Engineer: The target is the divalent-cation tolerance protein CutA from Candidatus Marinimicrobia: MTEYVVLIISASSESESEEIISTLLNKRLIACANLSPKTTSSYWWKGSIEKADEFIITAKTRLSLVGKITEEVKIIHSYEVPEIIALPVLDGSRDYLDWLNDEITSDE

The starting antibody Fv, numbered sequentially along each chain: VH: QVQLVQSGGGVVQPGRSLKLSCLASGYDFDDYLMNWVKQRPGRGLEWIGRINALVDGKHYNQDFKDRFTISRDKSKNTLYLQMNSLRPEDTAVYYCARAYGRALIDWGQGTLVTVSS VL: DIQMTQSPSTLSASVGDRVTITCKASENHKYPMSWYQQKPGKAPKLLIYGTDKLHTGVPSRFSGSGSGTDFTLTISSLQPDDFATYYCGQSSFDNSTFGQGTKVEVK

Structure prediction before any mutation:
Amino acid sequence: MTEYVVLIISASSESESEEIISTLLNKRLIACANLSPKTTSSYWWKGSIEKADEFIITAKTRLSLVGKITEEVKIIHSYEVPEIIALPVLDGSRDYLDWLNDEITSDE
Amino acid sequence: QVQLVQSGGGVVQPGRSLKLSCLASGYDFDDYLMNWVKQRPGRGLEWIGRINALVDGKHYNQDFKDRFTISRDKSKNTLYLQMNSLRPEDTAVYYCARAYGRALIDWGQGTLVTVSS
Amino acid sequence: DIQMTQSPSTLSASVGDRVTITCKASENHKYPMSWYQQKPGKAPKLLIYGTDKLHTGVPSRFSGSGSGTDFTLTISSLQPDDFATYYCGQSSFDNSTFGQGTKVEVK
């Protein structure tokens, strides 16, 4: 059962990533997040291959909250098209998944 | 619906301080970024700074960060701009604005500040 | 820091004209362009966000586009209400910059 997801969110700077993480935690929309070191992204943008330094947020939450999280991130994100994608959590330790569920808001 | 009602302007002498207010209504104050923008008479728009009220995240244009401070009072749904050590070039209309992303979707009516000896 | 070069500074036009205003960003980033309209004695108001999206209530004669560092605001058929000053704006996470403005005035 895919009840929980890992969200991948890209941001332009460590500071932007920290503000996004803090916003989502304070709204109880995610249980936790990891922040990558600086990475180099390569991507197609408006007809060209571009490169940029980025930071990757890995957050854990319930699938049912992804829609609300997407809207909240769009409100504060600096990018025209922010990367927000969900990967299913296939399995995990019971205690960890119970903690994850307890720390985030009900979607009802 | 969304309203940003500004107050606190006036005429002051150089070297003095003023605190501008921006009362927000029609939305959850913690859900959006709030900005201050300066416009000198006959001149263009100049960004002063921005606050994420939920997490008290603040960012400033380098030209203002040593004299101007953004704050808020969540209980009053009010945004503030504290302006210290005022100079004649600070004579301007000051706007508060609500952002969606980085677009300034709602603007206050503006507050005139005049700094003259 | 993002630098914005907006052109022209002043533009004379007649009702019905197609008007194009440009902004050049100093760097090619993933940041969207916004466009604002301001009339004398009034606060600015948002026209275009996300580079090419109309804000609620803005007439469809307004459009925005962008390619690389070059961004444009177009008014397909100028109306009497469109004589105003226009500003572009772009922001990084921790900074924001406006173009210097384009005054659109009656010919």
């Amino acid at each position: 059962m895919t009840e929980y997801v890992v969200l991948i969110i890209s941001a332009s700077s460590e500071s932007e990533s920290e503000e996004i993480i803090s916003t989502l935690l304070n709204k109880r929309l995610i249980a936790c997040a990891n922040l990558s070191p600086k990475t180099t992204s390569s991507y197609w943008w408006k007809g060209s291959i571009e490169k940029a330094d980025e930071f990757i947020i890995t957050a854990k939450t319930r699938l049912s909250l992804v829609g609300k999280i997407t809207e909240e991130v769009k409100i504060i994100h600096s990018y025209e098209v922010p990367e927000i994608i969900a990967l299913p959590v296939l399995d995990g330790s019971r205690d960890y998944l119970d903690w994850l569920n307890d720390e985030i808001t009900s979607d009802e | 619906q969304v309203q940003l009602v500004q107050s606190g302007g006036g005429v002051v002498q150089p070297g003095r301080s003023l605190k501008l207010s921006c009362l927000a209504s029609g939305y959850d104050f913690d859900d959006y970024l709030m900005n201050w923008v300066k416009q000198r008479p006959g001149r263009g728009l100049e960004w002063i700074g921005r606050i994420n009220a939920l997490v008290d995240g603040k960012h400033y244009n380098q030209d203002f960060k040593d004299r101007f401070t953004i704050s808020r009072d969540k209980s009053k749904n009010t945004l503030y701009l504290q302006m210290n050590s005022l100079r004649p070039e600070d004579t301007a209309v000051y706007y508060c604005a609500r952002a969606y992303g980085r677009a300034l979707i709602d603007w206050g009516q503006g507050t005139l500040v005049t700094v003259s000896s | 820091d993002i630098q914005m070069t907006q052109s022209p500074s002043t533009l004379s036009a007649s009702v019905g004209d197609r008007v194009t205003i440009t902004c050049k960003a100093s760097e090619n980033h993933k940041y969207p362009m916004s466009w604002y309209q301001q009339k004398p004695g009034k606060a600015p108001k948002l026209l275009i966000y996300g580079t090419d999206k109309l804000h609620t209530g803005v007439p469809s004669r307004f459009s925005g586009s962008g390619s690389g560092t070059d961004f444009t605001l177009t008014i397909s058929s100028l109306q009497p209400d469109d004589f105003a000053t226009y500003y572009c704006g772009q922001s990084s996470f921790d900074n924001s910059t406006f173009g210097q403005g384009t005054k659109v005035e009656v010919k």

Analyst: All structures and binding outcomes here are computed, not measured.

Engineer: The first trial is heavy L54H with heavy G101Y. L54 rests on target T23, N26 and K27, and G101 makes a backbone hydrogen bond with target I75. What happens?

Analyst: Predicted binding is reduced. H54 loses N26, while Y101 gives up the backbone bond and lies against K74. Heavy Y32 also leaves I75. The bulky tyrosine may displace its loop, though either mutation could be responsible.

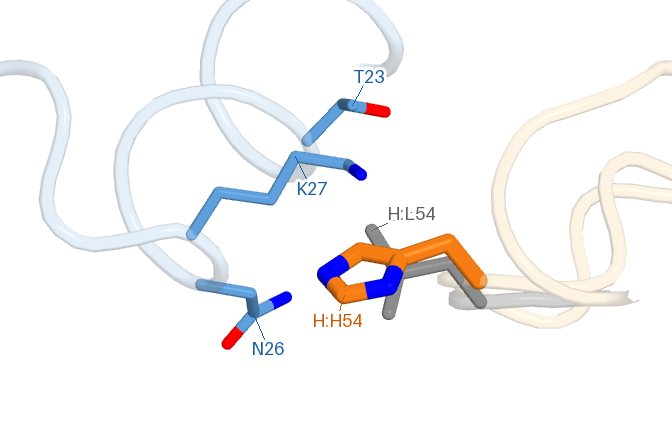
Heavy L54H beside target T23, N26 and K27, with the old side chain gray, the new one orange and target residues blue. Dashes in these pictures mark polar contacts in a single prediction; the text goes by what most predictions agree on, which may be fewer bonds.

Engineer: What about heavy L33R, Y100F and R102H? L33 touches target I76, Y100 touches I75, and R102 bonds to the I76 backbone and meets S78.

Analyst: Predicted binding is greatly reduced, with no reliable pose. A charge against hydrophobic I76 is a plausible problem, but it can't be separated from the other mutations.

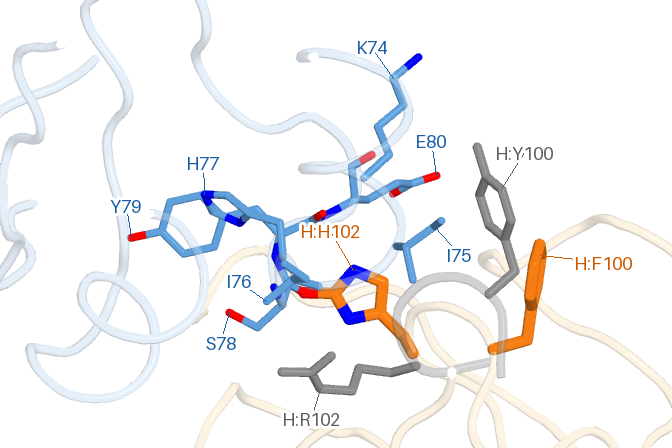
Heavy R102H and Y100F with target residues K74 through E80.

Engineer: And light K30R, Y31G and P32T? K30 lies on target Y43 and Y79, forms a salt bridge with E54 and pairs backbones with E80. Y31 covers S78 and Y79, and P32 touches E80.

Analyst: These reduce predicted binding. R30 keeps the lysine's contacts and adds hydrogen bonds to Y43 and Y79, and T32 still meets E80. But G31 only grazes the target, and light T51 loses its bond to E80. The missing aromatic ring is the likeliest cost.

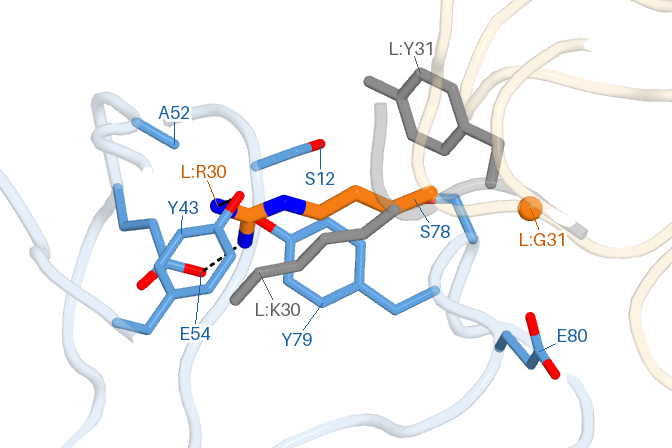
Light K30R and Y31G near target Y43, E54, S78, Y79 and E80.

Engineer: Suppose heavy G57V, Y100P and R102K go in together. G57 only brushes target E19, Y100 rests on I75, and R102 contacts I76 and S78.

Analyst: Predicted binding is reduced. V57 reaches E19 and K102 bonds to the I76 and H77 backbones, but P100 hardly meets I75. Heavy Y32 leaves I75 too, and heavy L33 shifts from I76 to I75. Proline may disturb the packing along this helix.

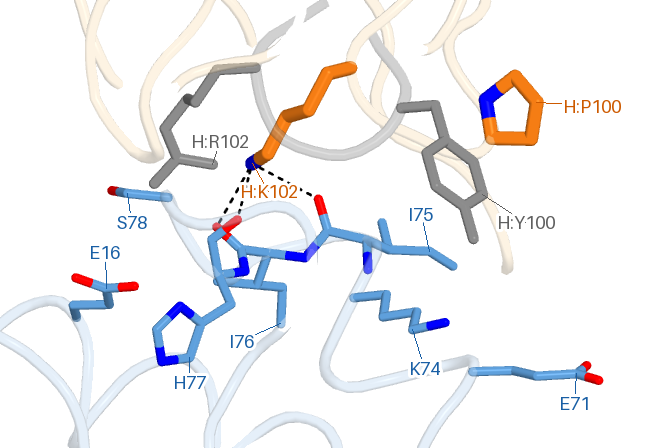
Heavy R102K and Y100P near target E71, I75, I76, H77 and S78.

Engineer: How do light T51Y and F93H fare? T51 hydrogen-bonds to target E80, and F93 lies across S15, E16 and E19.

Analyst: Predicted binding is essentially unchanged. Y51 trades its bond for packing against W45, K46 and E80. H93 keeps the phenylalanine's contacts and bonds to S15 and the E16 backbone, while heavy N52 loses its bond to T23. Gains and losses may cancel, and the starting sequence remains the working design.

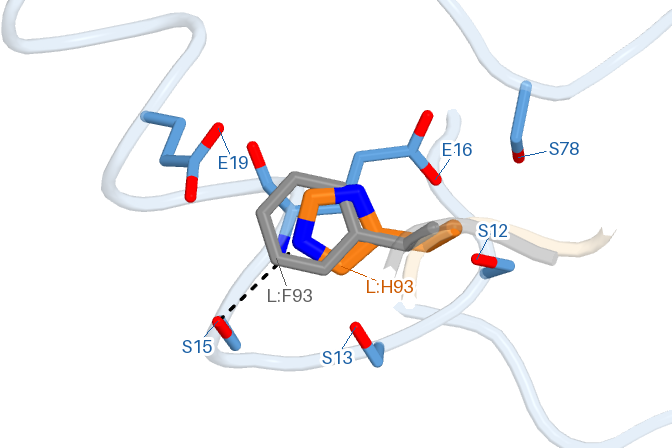
Light F93H near target S15, E16 and E19.

Engineer: Next come heavy N52R, L54I and Y100E. N52 hydrogen-bonds to target E19 and T23, L54 sits on T23, N26 and K27, and Y100 on I75.

Analyst: Predicted binding is sharply reduced, and no dependable pose emerges. Arginine may be too long for the asparagine's place, and glutamate puts a negative charge near target E71, but both explanations are guesses.

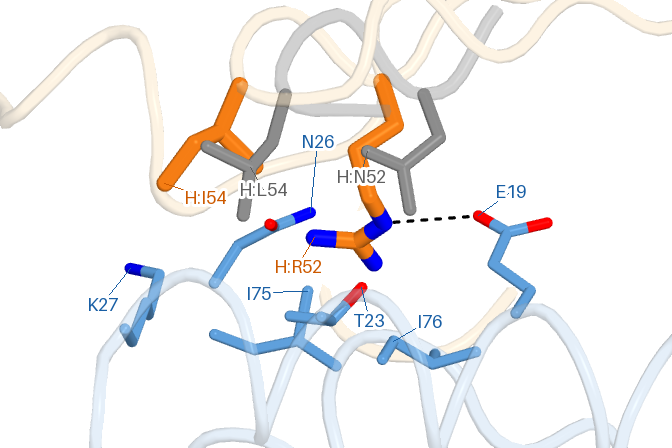
Heavy N52R and L54I near target E19, T23, N26 and K27.

Engineer: What of heavy N52M with light F93V? Again, N52 bonds to target E19 and T23, and F93 covers S15, E16 and E19.

Analyst: The pair reduces predicted binding. M52 touches E19 without either hydrogen bond, and V93 shifts to S12, S13 and E16. Heavy R102 gains a salt bridge with E16, which apparently doesn't make up for the looser hold on this helix.

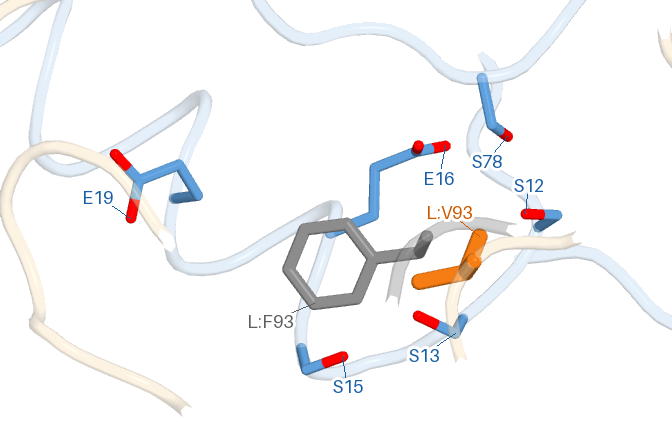
Light F93V near target S12, S13, S15, E16 and E19.

Engineer: Consider heavy Y100R with light Y31P and P32E. The old residues touch target I75, then S78 and Y79, then E80, respectively.

Analyst: Here too, predicted binding is reduced. R100 keeps I75 and forms a salt bridge with E71. P31, however, leaves S78 and Y79, E32 sits against W45 and the like-charged E80, and light T51 loses its E80 bond. The light-chain losses probably outweigh the new bridge.

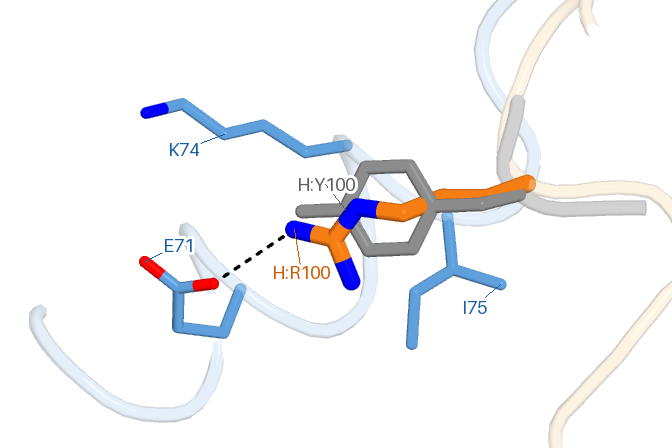
Heavy Y100R with target E71, K74 and I75.

Engineer: What follows from heavy L33T and R102L? L33 rests on target I76, while R102 bonds to that residue's backbone and touches S78.

Analyst: Predicted binding is heavily reduced, without a trustworthy pose. Threonine offers less hydrophobic surface and leucine can't make the arginine's bond, but there are no contacts to show which matters.

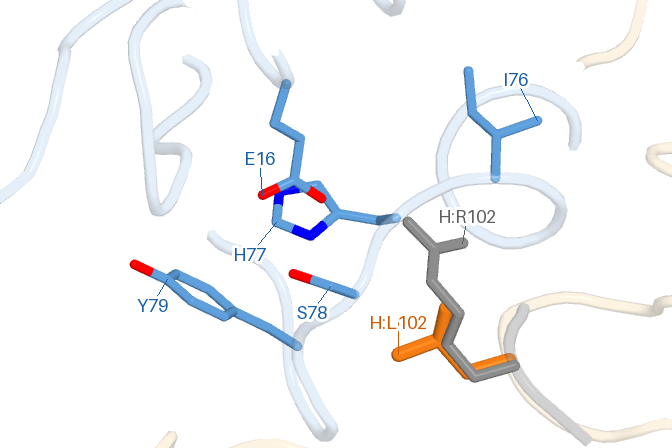
Heavy R102L laid onto the working design's pose, near target I76, H77 and S78.

Engineer: And heavy L33V and L54Q with light S91I? L33 meets target I76, L54 meets T23, N26 and K27, and S91 has no lasting target contact.

Analyst: Predicted binding is reduced by a wide margin, and the pose is uncertain. Every mutation of heavy L33 so far has accompanied a large loss, which suggests that leucine's fit matters, though it never changed alone.

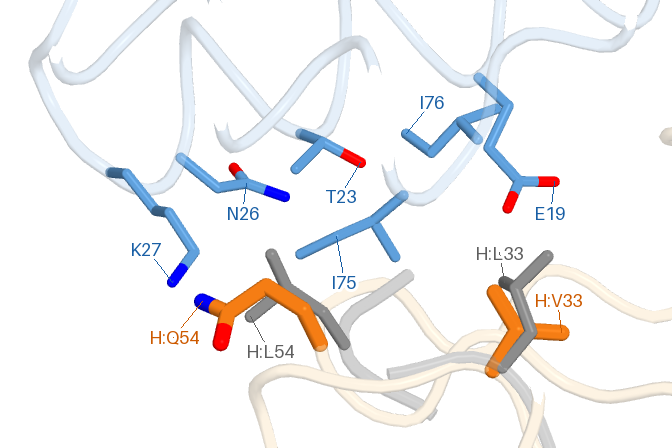
Heavy L54Q and L33V near target T23, N26, K27 and I76.

Engineer: Now heavy V55I with light K30R and P32T. V55 touches target S22. K30 engages Y43, E54, Y79 and E80, and P32 rests on E80.

Analyst: Predicted binding is improved, and this becomes the working design. I55 extends to E19, R30 adds packing on W45, and T32 makes a backbone hydrogen bond with S78, using an amide hydrogen that proline lacks. Heavy Y100 gains a bond to E71, and light T51 one to K46. The same light mutations appeared in trial 3, which points to Y31G as the liability there, although V55I also differs.

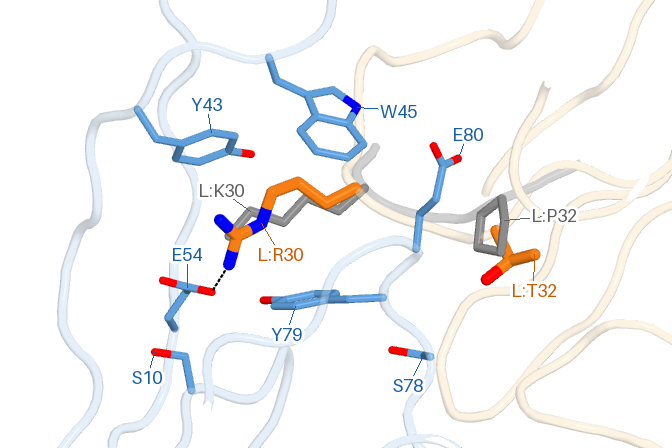
Light K30R and P32T near target Y43, W45, E54, S78, Y79 and E80.

Engineer: On that design, what do heavy G57I and R102M with light F93Y do? G57 has no stable contact, R102 engages target I76 and S78, and F93 covers S15, E16 and E19.

Analyst: They improve predicted binding, and all three join the working design. I57 rests on E19, and M102 on H77 and S78. Y93 keeps the ring's packing and adds hydrogen bonds to E19 and the S15 backbone, so its hydroxyl plausibly helps, though the credit can't be divided. Evidently the arginine's bond to I76 is dispensable here.

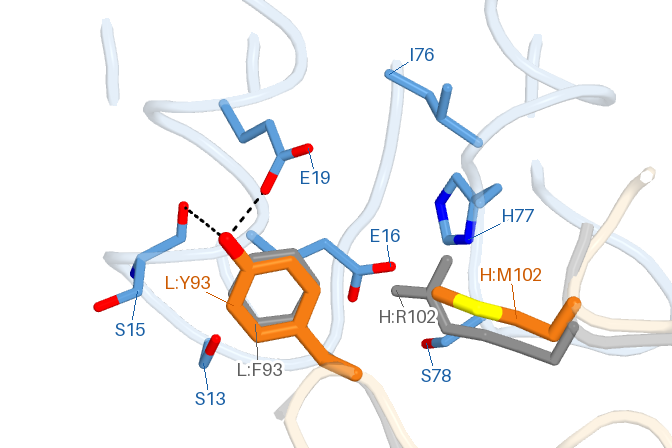
Light F93Y and heavy R102M near target S15, E16, E19, H77 and S78.

Engineer: Then heavy L33Q and light G50D? L33 sits on target I76, and G50 just grazes E80.

Analyst: Predicted binding is reduced. Q33 still touches I76, and D50 presses against E80. A polar amide on a hydrophobic side chain and an acid beside an acid could each be costly.

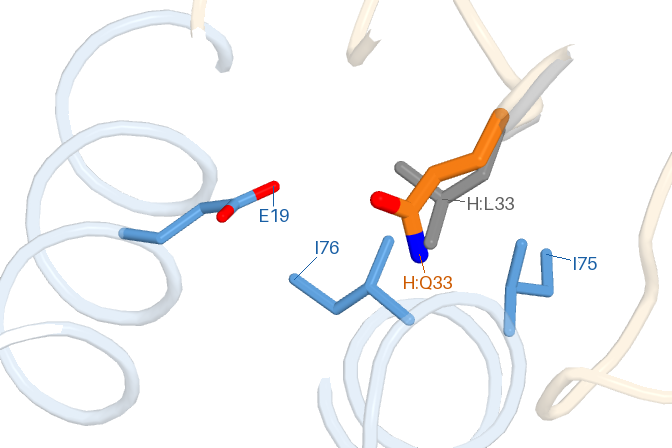
Heavy L33Q with target E19, I75 and I76.

Engineer: How about heavy I55N and G101Y with light T51K? I55 touches target E19, G101 makes backbone bonds with K74 and I75, and T51 bonds to K46 and E80.

Analyst: Predicted binding is severely reduced, leaving no credible pose. Tyrosine at heavy 101 again accompanies a loss, perhaps through crowding, but the other mutations may contribute.

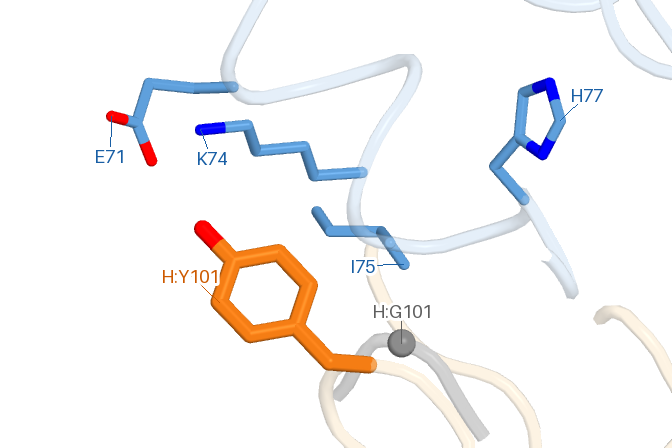
Heavy G101Y near target E71, K74, I75 and H77.

Engineer: Take light G50Y and Y93R. G50 skims target E80, while Y93 covers S15, E16 and E19 and bonds to S15 and E19.

Analyst: Predicted binding is about unchanged, so neither is kept. Y50 lies against E80. R93 leaves S15 but forms salt bridges with E16 and E19 and bonds to the I76 backbone. Charge pairing seems able to stand in for the ring on this acidic patch.

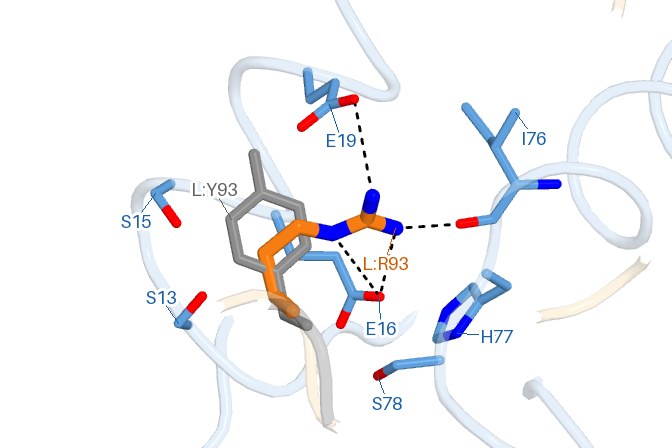
Light Y93R near target S15, E16, E19 and I76.

Engineer: What about heavy L54P and M102G with light Y31E? L54 now touches target T23 and K27, M102 touches H77 and S78, and Y31 covers S78 and Y79.

Analyst: Predicted binding is greatly reduced. P54 and G102 scarcely reach the target, and E31 turns to bond with H77. Heavy Y32 loses I75 and heavy L33 loses I76. Stripping packing from several loops at once probably explains the size of the drop.

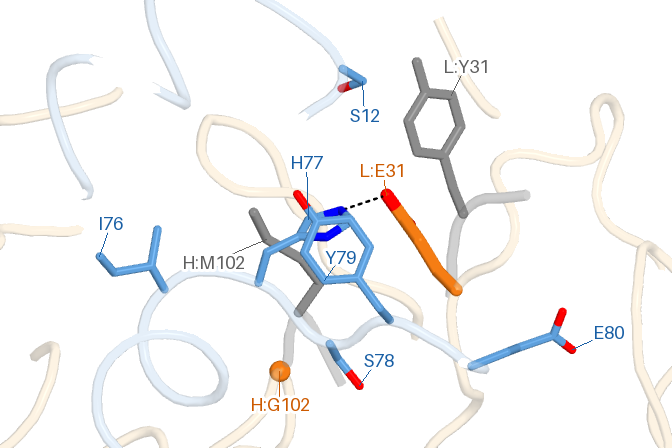
Light Y31E and heavy M102G near target H77, S78 and Y79.

Engineer: And heavy G101N with A103T? G101 makes backbone bonds with target K74 and I75, and A103 has no persistent contact.

Analyst: With these, predicted binding is improved, and both enter the working design. N101 gives up K74 but keeps the I75 bond, and its side chain bonds to the H77 and Y79 backbones. A small amide seems to fit where tyrosine did not. T103 stays off the target, though an indirect effect is possible.

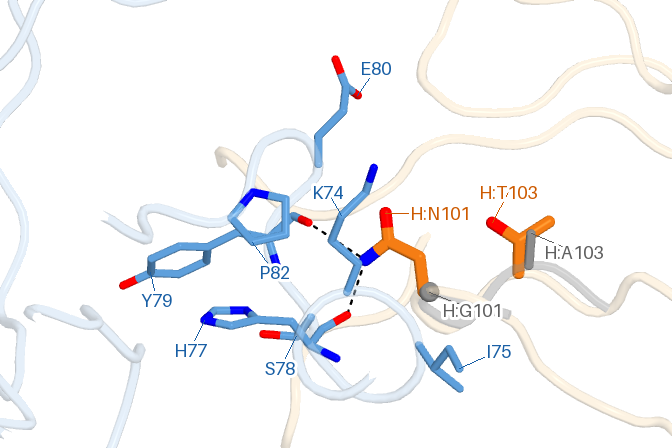
Heavy G101N and A103T near target K74, I75, H77 and Y79.

Engineer: What comes of heavy I57R and Y100F with light T32S? I57 rests on target E19, Y100 touches E71 and I75 and bonds to E71, and T32 bonds to S78 through both backbone and side chain.

Analyst: Predicted binding is effectively unchanged, and the working design stands. R57 bonds to S15 and forms salt bridges with E18 and E19. F100 loses E71, and S32 keeps only its backbone bond, so the changes may offset one another.

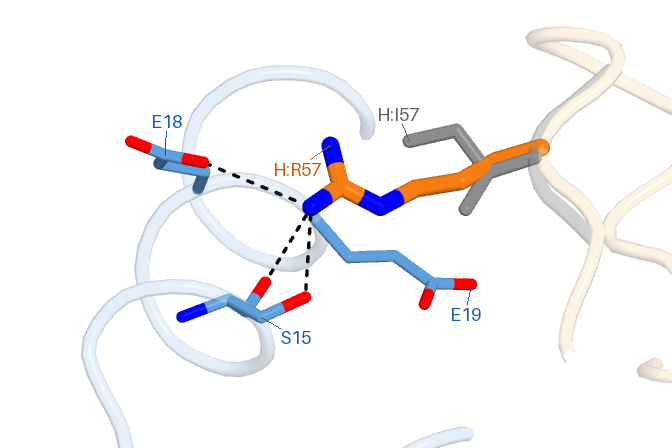
Heavy I57R with target S15, E18 and E19.

Engineer: Which design is best overall?

Analyst: The one from trial 17, carrying heavy V55I, G57I, G101N, R102M and A103T with light K30R, P32T and F93Y. Its modelled interface is confident, and predicted binding is greatly improved over the start: VH: QVQLVQSGGGVVQPGRSLKLSCLASGYDFDDYLMNWVKQRPGRGLEWIGRINALIDIKHYNQDFKDRFTISRDKSKNTLYLQMNSLRPEDTAVYYCARAYNMTLIDWGQGTLVTVSS VL: DIQMTQSPSTLSASVGDRVTITCKASENHRYTMSWYQQKPGKAPKLLIYGTDKLHTGVPSRFSGSGSGTDFTLTISSLQPDDFATYYCGQSSYDNSTFGQGTKVEVK

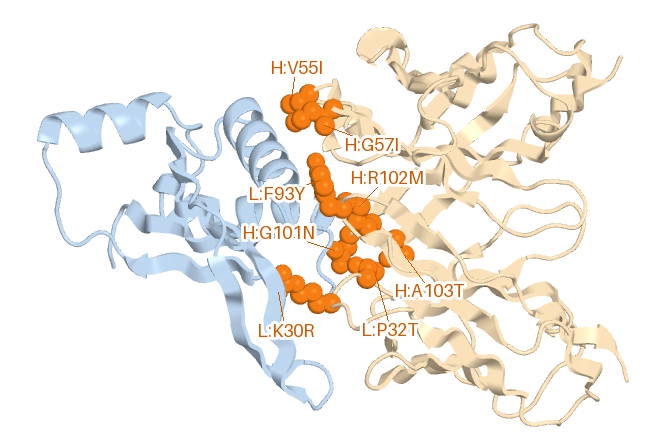
The whole final complex, with the target pale blue, the binder pale orange and side chains that differ from the start as orange spheres.

Engineer: So what does this target want from a binder?

Analyst: Most mutations came in groups, so single positions are inferences. Around target I75 and I76, the predictions favor leucine at heavy 33 and an aromatic ring at heavy 100. The backbone running from I75 to E80 suits hydrogen-bonding partners, namely asparagine at heavy 101 and threonine at light 32. Light Y31 and heavy M102 cover S78, and arginine at light 30 lies among Y43, W45 and Y79 while pairing with E54.

Along the helix from target S15 to K27, they favor heavy N52 and L54, isoleucines at heavy 55 and 57, and tyrosine at light 93. Arginine appears tolerated at heavy 57 or light 93, without a net gain.

They disfavor replacing heavy L33, N52 or L54 or light Y31, putting tyrosine at heavy 101 or proline at heavy 100, and placing acidic side chains beside target E80.